# Nanobody swaps against a DUF4351 protein

The target was a DUF4351 domain-containing protein from Chamaesiphon sp., and the sequence used may represent just one domain.

Target sequence: MNLSPLYLEQIDIATQKGRNEEGKSLMIRMLTRKLGKLDADSIELINSLSLESIESLGDALLDFNTTDDLTAWLDKSLSGIQ

Starting nanobody: QVQLVESGGGLVQTGGSLRLSCAASGRTDSIKAIGWFRQAPGKEREFVSSIIWSLGIAFYANSVKGRFTISRDNAKNTVYLQMNSLKAEDTAVYYCAALVTGIHRFRRPERYDYWGQGTQVTVSS

A model of the two together, with the target as the first chain:
Amino acid sequence: MNLSPLYLEQIDIATQKGRNEEGKSLMIRMLTRKLGKLDADSIELINSLSLESIESLGDALLDFNTTDDLTAWLDKSLSGIQ
Amino acid sequence: QVQLVESGGGLVQTGGSLRLSCAASGRTDSIKAIGWFRQAPGKEREFVSSIIWSLGIAFYANSVKGRFTISRDNAKNTVYLQMNSLKAEDTAVYYCAALVTGIHRFRRPERYDYWGQGTQVTVSS
Repeated sequence: MNLSPLYLEQIDIATQKGRNEEGKSLMIRMLTRKLGKLDADSIELINSLSLESIESLGDALLDFNTTDDLTAWLDKSLSGIQ
Repeated sequence: QVQLVESGGGLVQTGGSLRLSCAASGRTDSIKAIGWFRQAPGKEREFVSSIIWSLGIAFYANSVKGRFTISRDNAKNTVYLQMNSLKAEDTAVYYCAALVTGIHRFRRPERYDYWGQGTQVTVSS
């Protein structure tokens, strides 16, 4: 492949942006199916997450049982408390 | 224990601007978010804007988007609400409030742990 390094970097940047937006939408659908209807505040908080945080939420979701688990996770991720 | 003091309210003409301040003191390291709420006579307290303390991420009520901006001072412990293009319906007592137990349900006034005394904003035509 003879594509320039700058061109390949631009393709990767566009791909990561698209994955971030798609990841947020998919995450909200998965959480809704698992936990039930999410309140508007939870949806708004999920939409403020970075791609890295969306991926971490995807891993954590496997262990959620109630919407309280989601709110605790969001509090930890967005308030800066580890 | 967190104490909050609002300032910067006053009388302003339609189309004008005001900047409200919310000075936090006490256990400010426990603050997760600061929100602004307002209450007009005979109405319930309503959400205006909030900012997540550590990350600076801001949220707004639809009625104020594009007109109001919430921010933090670099010196910290103070949050500002810049109110532009003010309308008569913005007339209210404005309160700042702090969340210390989490950031979920940040649009609900009953969720907030600490409140300021309020500052009156009056927009005259």

The site was mostly helical, spanning target residues Asp39 to Ser48 and Thr71 to Ile81. Numbering runs sequentially along each chain and follows no antibody scheme. All structures and effects on binding were computed from a model's view of the interface, and none was measured.

## The CDR2 and CDR3 loops

The first mutant carried Ser54→Ala/His104→Thr/Arg105→Leu, with one swap in the binder's CDR2 and two in CDR3. The starting nanobody could not be placed reliably on the target, so none of its residues had assignable contacts. Predicted affinity was essentially unchanged, and the start remained the best design so far. The mutant's placement was also uncertain.

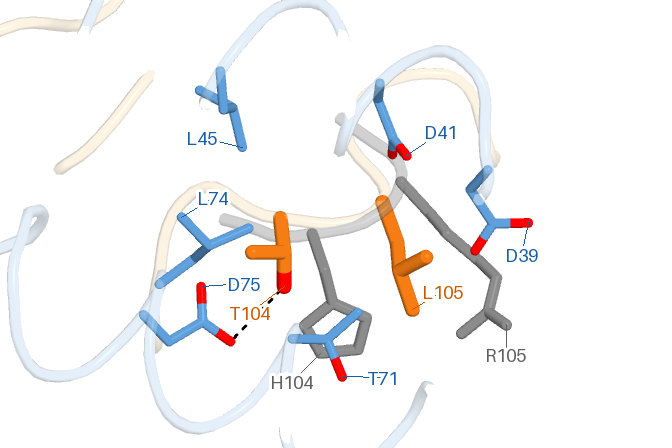
His104→Thr/Arg105→Leu near target Asp39, Thr71 and Asp75, with old side chains in gray, new ones in orange and target residues in blue. Throughout, dashed lines are the polar contacts of just the one model drawn; the text goes by what most predictions agree on, which may be fewer bonds.

Phe106→Asn replaced an aromatic ring in CDR3 with a small amide. Computed binding went down. Lost hydrophobic surface may have mattered, though there was no dependable structure to check.

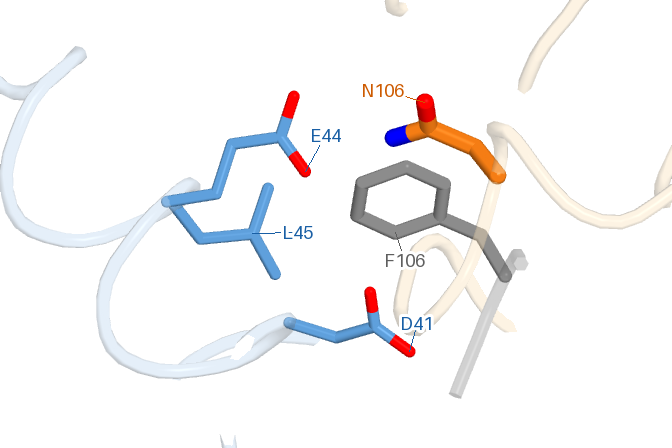
Phe106→Asn beside target Asp41, Glu44 and Leu45.

Ser54→Ala/Leu55→Tyr/Ile103→Ala put a ring into CDR2 and trimmed a side chain in each loop. This was a poorer predicted binder than the start. Its position stayed unresolved, and no single swap could be blamed.

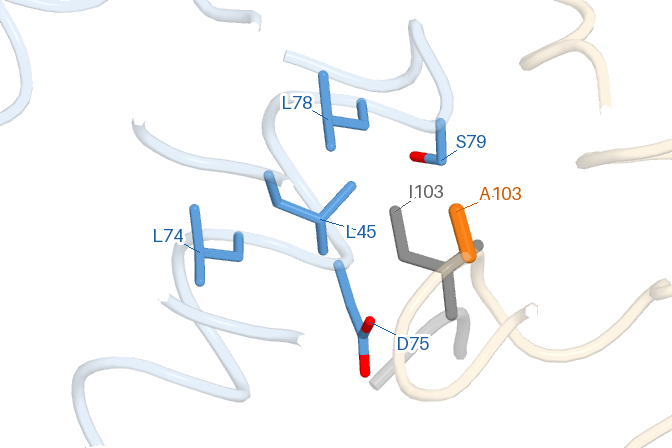
Ile103→Ala near target Leu45, Leu74 and Leu78.

Ile52→Leu/Gly102→Arg/Arg107→Phe reshaped a CDR2 side chain, while CDR3 gained a ring and had a positive charge moved. The result was a predicted loss, with no trustworthy contacts to explain it.

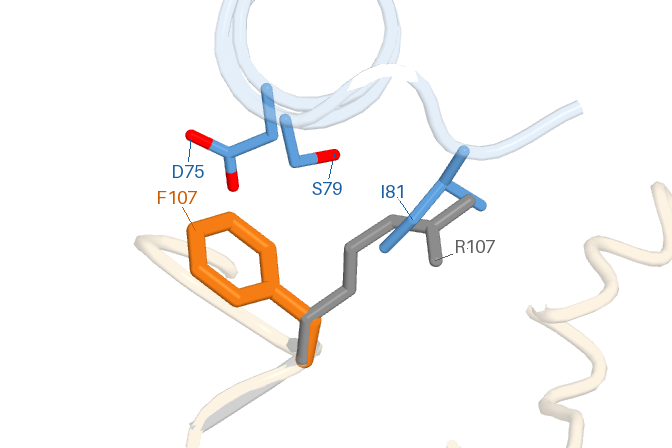
Arg107→Phe near target Asp75, Ser79 and Ile81, with the old binder overlaid on the new pose.

Leu55→Phe/Ile57→Asp/Phe59→Tyr added a ring, an acid and a hydroxyl to CDR2. Predicted affinity decreased, and the docking remained doubtful. A negative charge may have suited this acid-rich target poorly, but that swap was not tested alone.

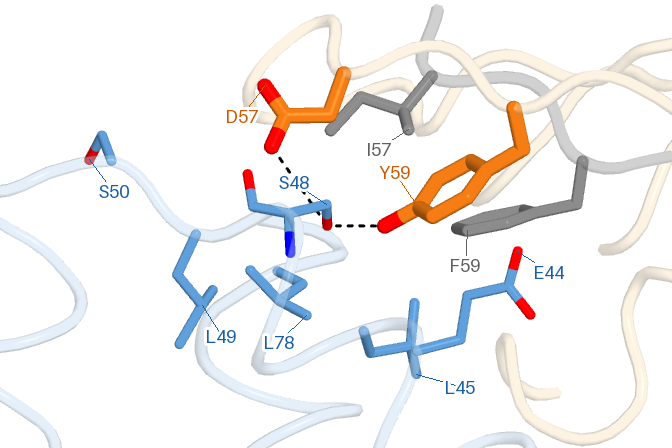
Ile57→Asp/Phe59→Tyr near target Glu44, Leu45 and Ser48.

Ile103→Val shortened a branched CDR3 side chain by one carbon. The swap was predicted to boost binding, making this the best design so far. The nanobody now took a credible position, with Val103 against target Leu45 and Leu78 and its backbone hydrogen-bonded to target Asp75. Valine plausibly fitted these leucines better than isoleucine did, while keeping hydrophobic surface that alanine lacked.

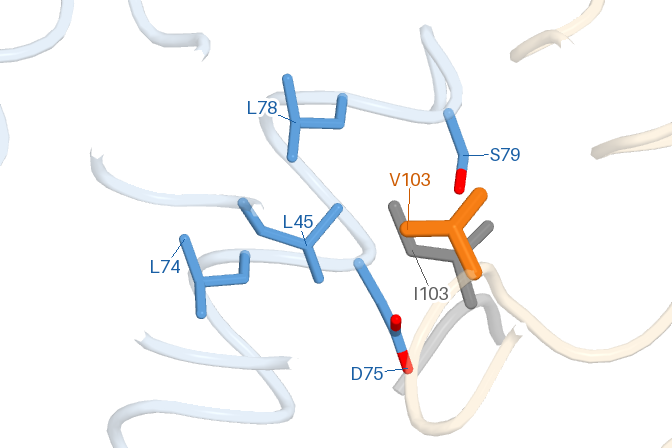
Ile103→Val among target Leu45, Asp75 and Leu78.

## Around target Glu44 and Leu78

Ile52→Glu/Leu55→Ala/Arg107→Tyr was built on the Val103 design, in which Ile52 and Leu55 rested on target Leu78 and Arg107 formed a salt bridge with target Glu44. Computed binding fell sharply. The mutant could no longer be placed reliably, perhaps because it gave up hydrophobic cover for the leucine and a charge pair at once.

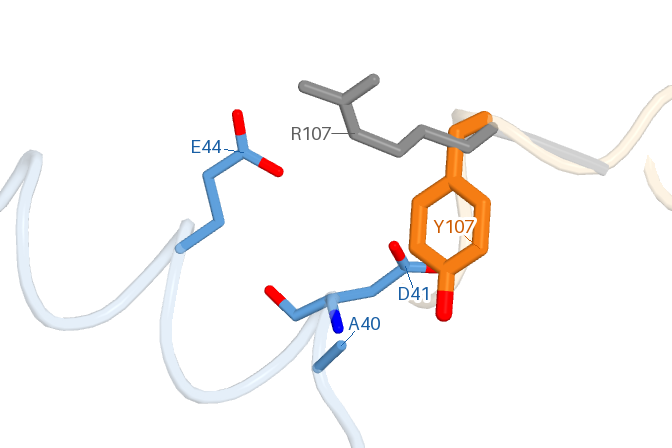
Arg107→Tyr near target Asp41 and Glu44, with the mutant overlaid on the earlier design's pose.

Arg107→Ser changed only the arginine that paired with target Glu44. It was predicted to diminish binding. The binding position again became uncertain, suggesting that this design relied on the salt bridge.

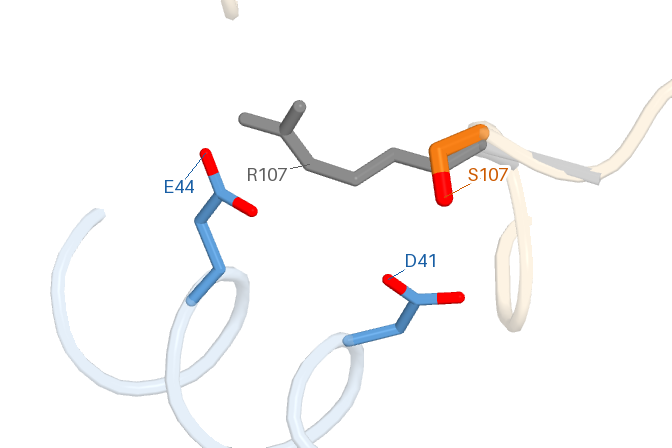
Arg107→Ser beside target Asp41 and Glu44, with the mutant superposed on the earlier design's pose.

## Around target Thr71 and Asp75

Next came Ile57→Val/His104→Thr/Arg105→Phe. In the binder, Ile57 lay against target Ser48, and Arg105 only grazed target Asp41. His104 contacted target Thr71 and Asp75, hydrogen-bonding to the latter through both backbone and side chain. Predicted affinity increased greatly, and all three swaps were carried forward.

Thr104 kept the histidine's interactions and also reached target Leu74. Phe105 settled against target Asp39 and Thr71, whereas Val57 hardly reached target Ser48. Elsewhere, binder Lys32 traded contact with target Ile81 for a hydrogen bond to the backbone of target Ser79. Binder Ser54 replaced Ile52 against target Leu78, and binder Leu55 met target Ser48. Fuller CDR3 packing was a likely reason for the gain, though the swaps were not separated. Thr104 had brought no evident benefit in the first mutant, alongside Ile103 and Leu105.

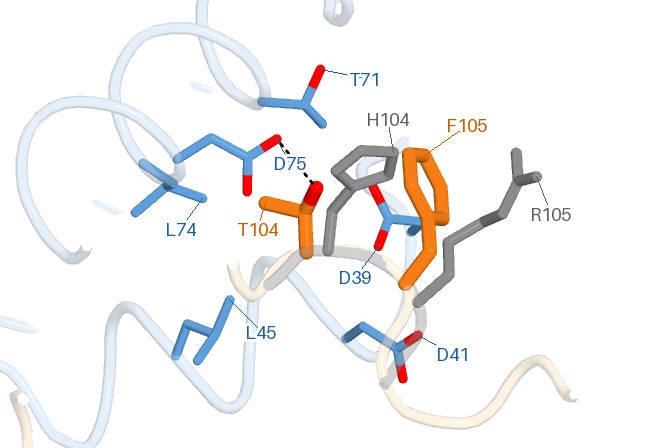
His104→Thr/Arg105→Phe with target Asp39, Thr71, Leu74 and Asp75.

## The target helix from Asp41 to Ser48

Trp53→Ser/Phe106→Asn replaced two binder aromatics. Trp53 merely brushed target Gln82, while Phe106 lay across target Asp41, Glu44 and Leu45, its backbone hydrogen-bonded to that aspartate. The predicted loss was large. Ser53 had no stable partner, and Asn106 scarcely met target Asp41. Binder Lys32 lost its hydrogen bond, and Val57 took over from Leu55 against target Ser48. Given its broader contacts, the missing Phe106 ring was probably the greater cost.

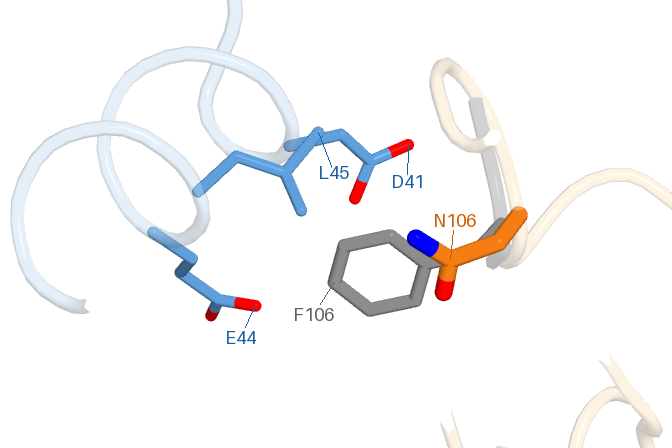
Phe106→Asn with target Asp41, Glu44 and Leu45.

Arg107→Ser was then made in this newer background. Here the arginine formed salt bridges with target Asp41 and Glu44, and also met the aspartate through packing and a backbone hydrogen bond. Computed binding dropped steeply. No reliable placement remained, so the charge pairs appeared to anchor this design too.

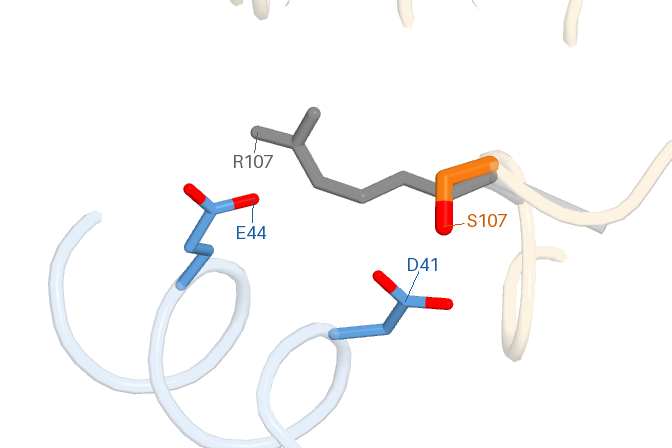
Arg107→Ser near target Asp41 and Glu44, with the mutant overlaid on the earlier design's pose.

Phe106→Tyr added a hydroxyl to the ring covering target Asp41, Glu44 and Leu45. The mutant was a far poorer predicted binder. Tyr106 still touched target Asp41 and Leu45 but hydrogen-bonded to Glu44 instead of packing against it. Binder Val103 parted from target Leu45, Thr104 left target Leu74, and the Lys32 hydrogen bond disappeared. Accommodating the hydroxyl may have shifted the loop, costing more than the new bond returned.

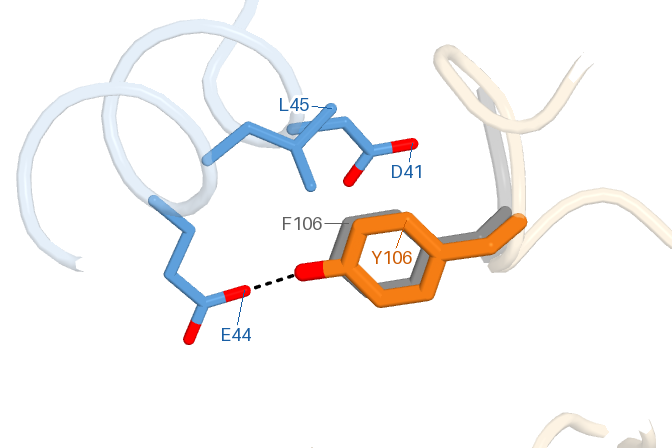
Phe106→Tyr beside target Asp41, Glu44 and Leu45.

Phe105→His/Phe106→His put smaller, polar rings where Phe105 had touched target Asp39 and Thr71 and Phe106 had covered target Asp41, Glu44 and Leu45. Predicted affinity decreased. His105 hydrogen-bonded to target Asp41 and His106 to target Glu44, while binder Arg108 gained a salt bridge with target Asp41. Thr104 exchanged target Leu74 for Asp41 and Leu45, Val103 lost target Leu45, and Lys32 lost its hydrogen bond. The added polar links apparently did not make up for the phenyl rings' packing.

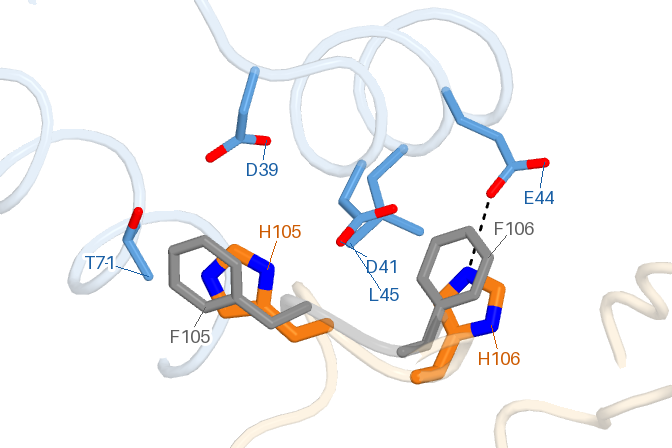
Phe105→His/Phe106→His with target Asp39, Asp41, Glu44 and Thr71.

Phe59→His/Arg107→Ser altered the CDR2 ring resting on target Glu44, Leu45 and Ser48, together with the arginine bridging target Asp41 and Glu44. Computed binding went up, and this became the best design so far.

His59 stayed against target Glu44 and hydrogen-bonded to target Ser48. Ser107 held target Asp41 through both backbone and side-chain hydrogen bonds. Binder Ile52 returned to target Leu78 in place of Ser54, and Thr104 reached target Leu45. Binder Leu55 left target Ser48, and the Lys32 hydrogen bond was lost. Since Ser107 alone had been a large predicted loss in the same background, His59 evidently changed the balance. Its bond may have steadied the helix contact enough for serine to serve, although His59 was never tested with Arg107.

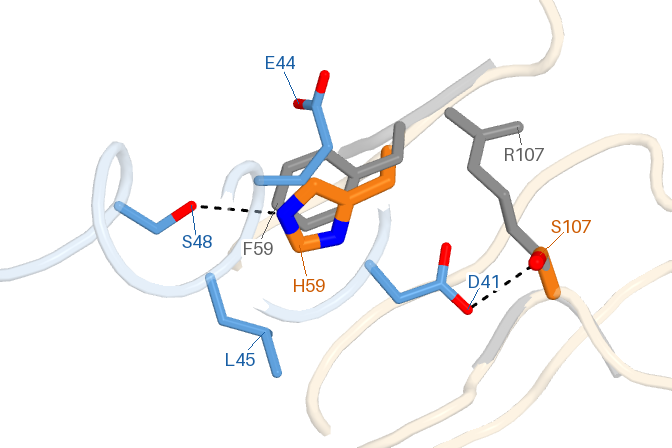
Phe59→His/Arg107→Ser with target Asp41, Glu44, Leu45 and Ser48.

## CDR3 beside target Asp39 and Asp41

Arg108→Lys kept the positive charge on a binder residue that only skimmed target Asp41. Predicted binding held about level, and the swap was not kept. Lysine made the same marginal contact, as might be expected at the edge of an interface.

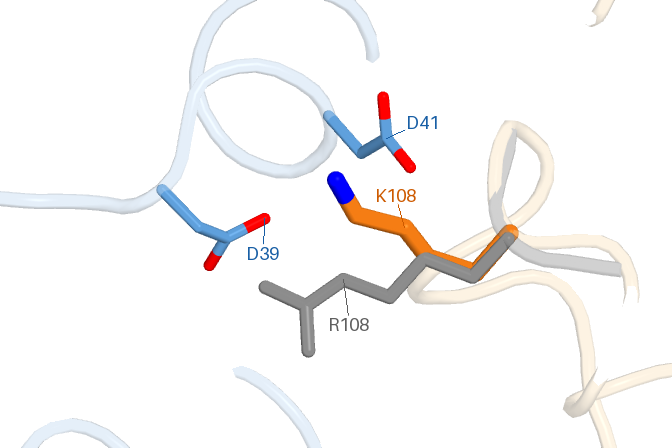
Arg108→Lys near target Asp39 and Asp41.

Phe105→Arg/Phe106→Asn replaced the ring on target Asp39 and Thr71 and its neighbour on target Asp41, Glu44 and Leu45. The pair was predicted to diminish binding severely. The nanobody had no dependable position, suggesting that a positive charge near these acids could not substitute for both rings.

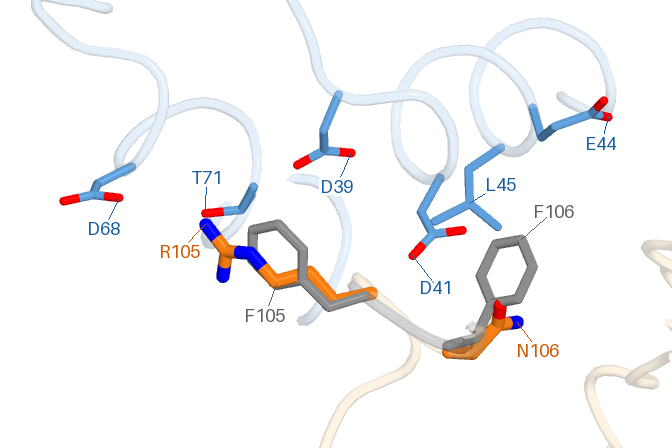
Phe105→Arg/Phe106→Asn with target Asp39, Asp41, Glu44, Leu45 and Thr71.

Phe106→Pro changed both the side chain lying along the target helix and the backbone that bonded to target Asp41. A large predicted loss followed. Pro106 touched only that aspartate, without the hydrogen bond. Binder Ile52 left target Leu78, Val103 left target Leu45, and Arg111 lost its salt bridge with target Asp75. Proline lacks an aromatic ring and a backbone NH, and its rigidity may also have distorted the loop.

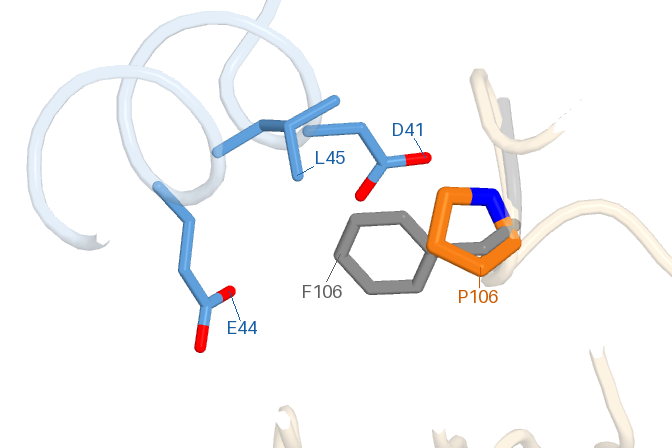
Phe106→Pro beside target Asp41, Glu44 and Leu45.

Thr101→Ser/Phe105→Leu changed a threonine in faint contact with target Asp75 and the ring on target Asp39 and Thr71. Predicted affinity went down. Ser101 remained peripheral, and Leu105 only grazed target Asp39 and Asp41. Binder Leu55 lost target Leu78, and His59 lost its bond to target Ser48. Leucine probably could not match the ring's reach and flat surface, though a cost from Ser101 could not be excluded.

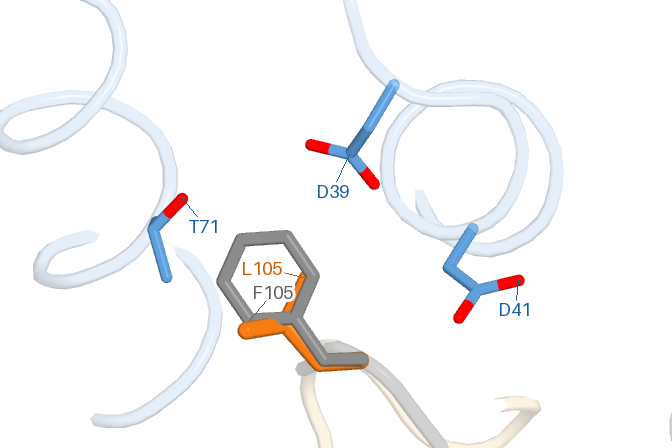
Phe105→Leu near target Asp39, Asp41 and Thr71.

## The whole interface

The best design overall carried Ile57→Val/Phe59→His/Ile103→Val/His104→Thr/Arg105→Phe/Arg107→Ser. It was a far better predicted binder than the start, with a confidently modelled interface.

Final sequence: QVQLVESGGGLVQTGGSLRLSCAASGRTDSIKAIGWFRQAPGKEREFVSSIIWSLGVAHYANSVKGRFTISRDNAKNTVYLQMNSLKAEDTAVYYCAALVTGVTFFSRPERYDYWGQGTQVTVSS

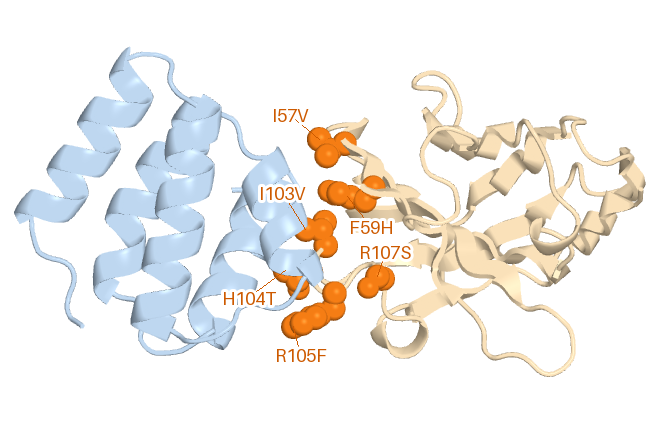
The final complex, with the target in pale blue, the binder in pale orange and side chains that differ from the start as orange spheres.

The predictions favored an interface carried by binder residues 103 to 107. Position 103 suited a compact, branched valine against target Leu45 and Leu78. Threonine at 104 combined leucine packing with hydrogen bonds to target Asp75, and phenylalanine at 105 covered target Asp39 and Thr71, though neither swap was tested alone. The clearest preference was for phenylalanine at 106, with its backbone free to bond to target Asp41.

Binder position 107 favored arginine while 59 was phenylalanine, but the hydrogen-bonding pair of His59 and Ser107 did better still. Around this core, binder Ile52 and Leu55 covered target Leu78, Lys32 rested on target Ser79, and Arg111 paired with target Asp75.

The predictions argued against polar residues or proline at binder position 106, against removing Arg107 on its own and, less certainly, against giving up Phe105 or the CDR2 hydrophobic residues over target Leu78. Even at this acidic site, they favored polar bonds that accompanied close CDR3 packing over those that displaced it.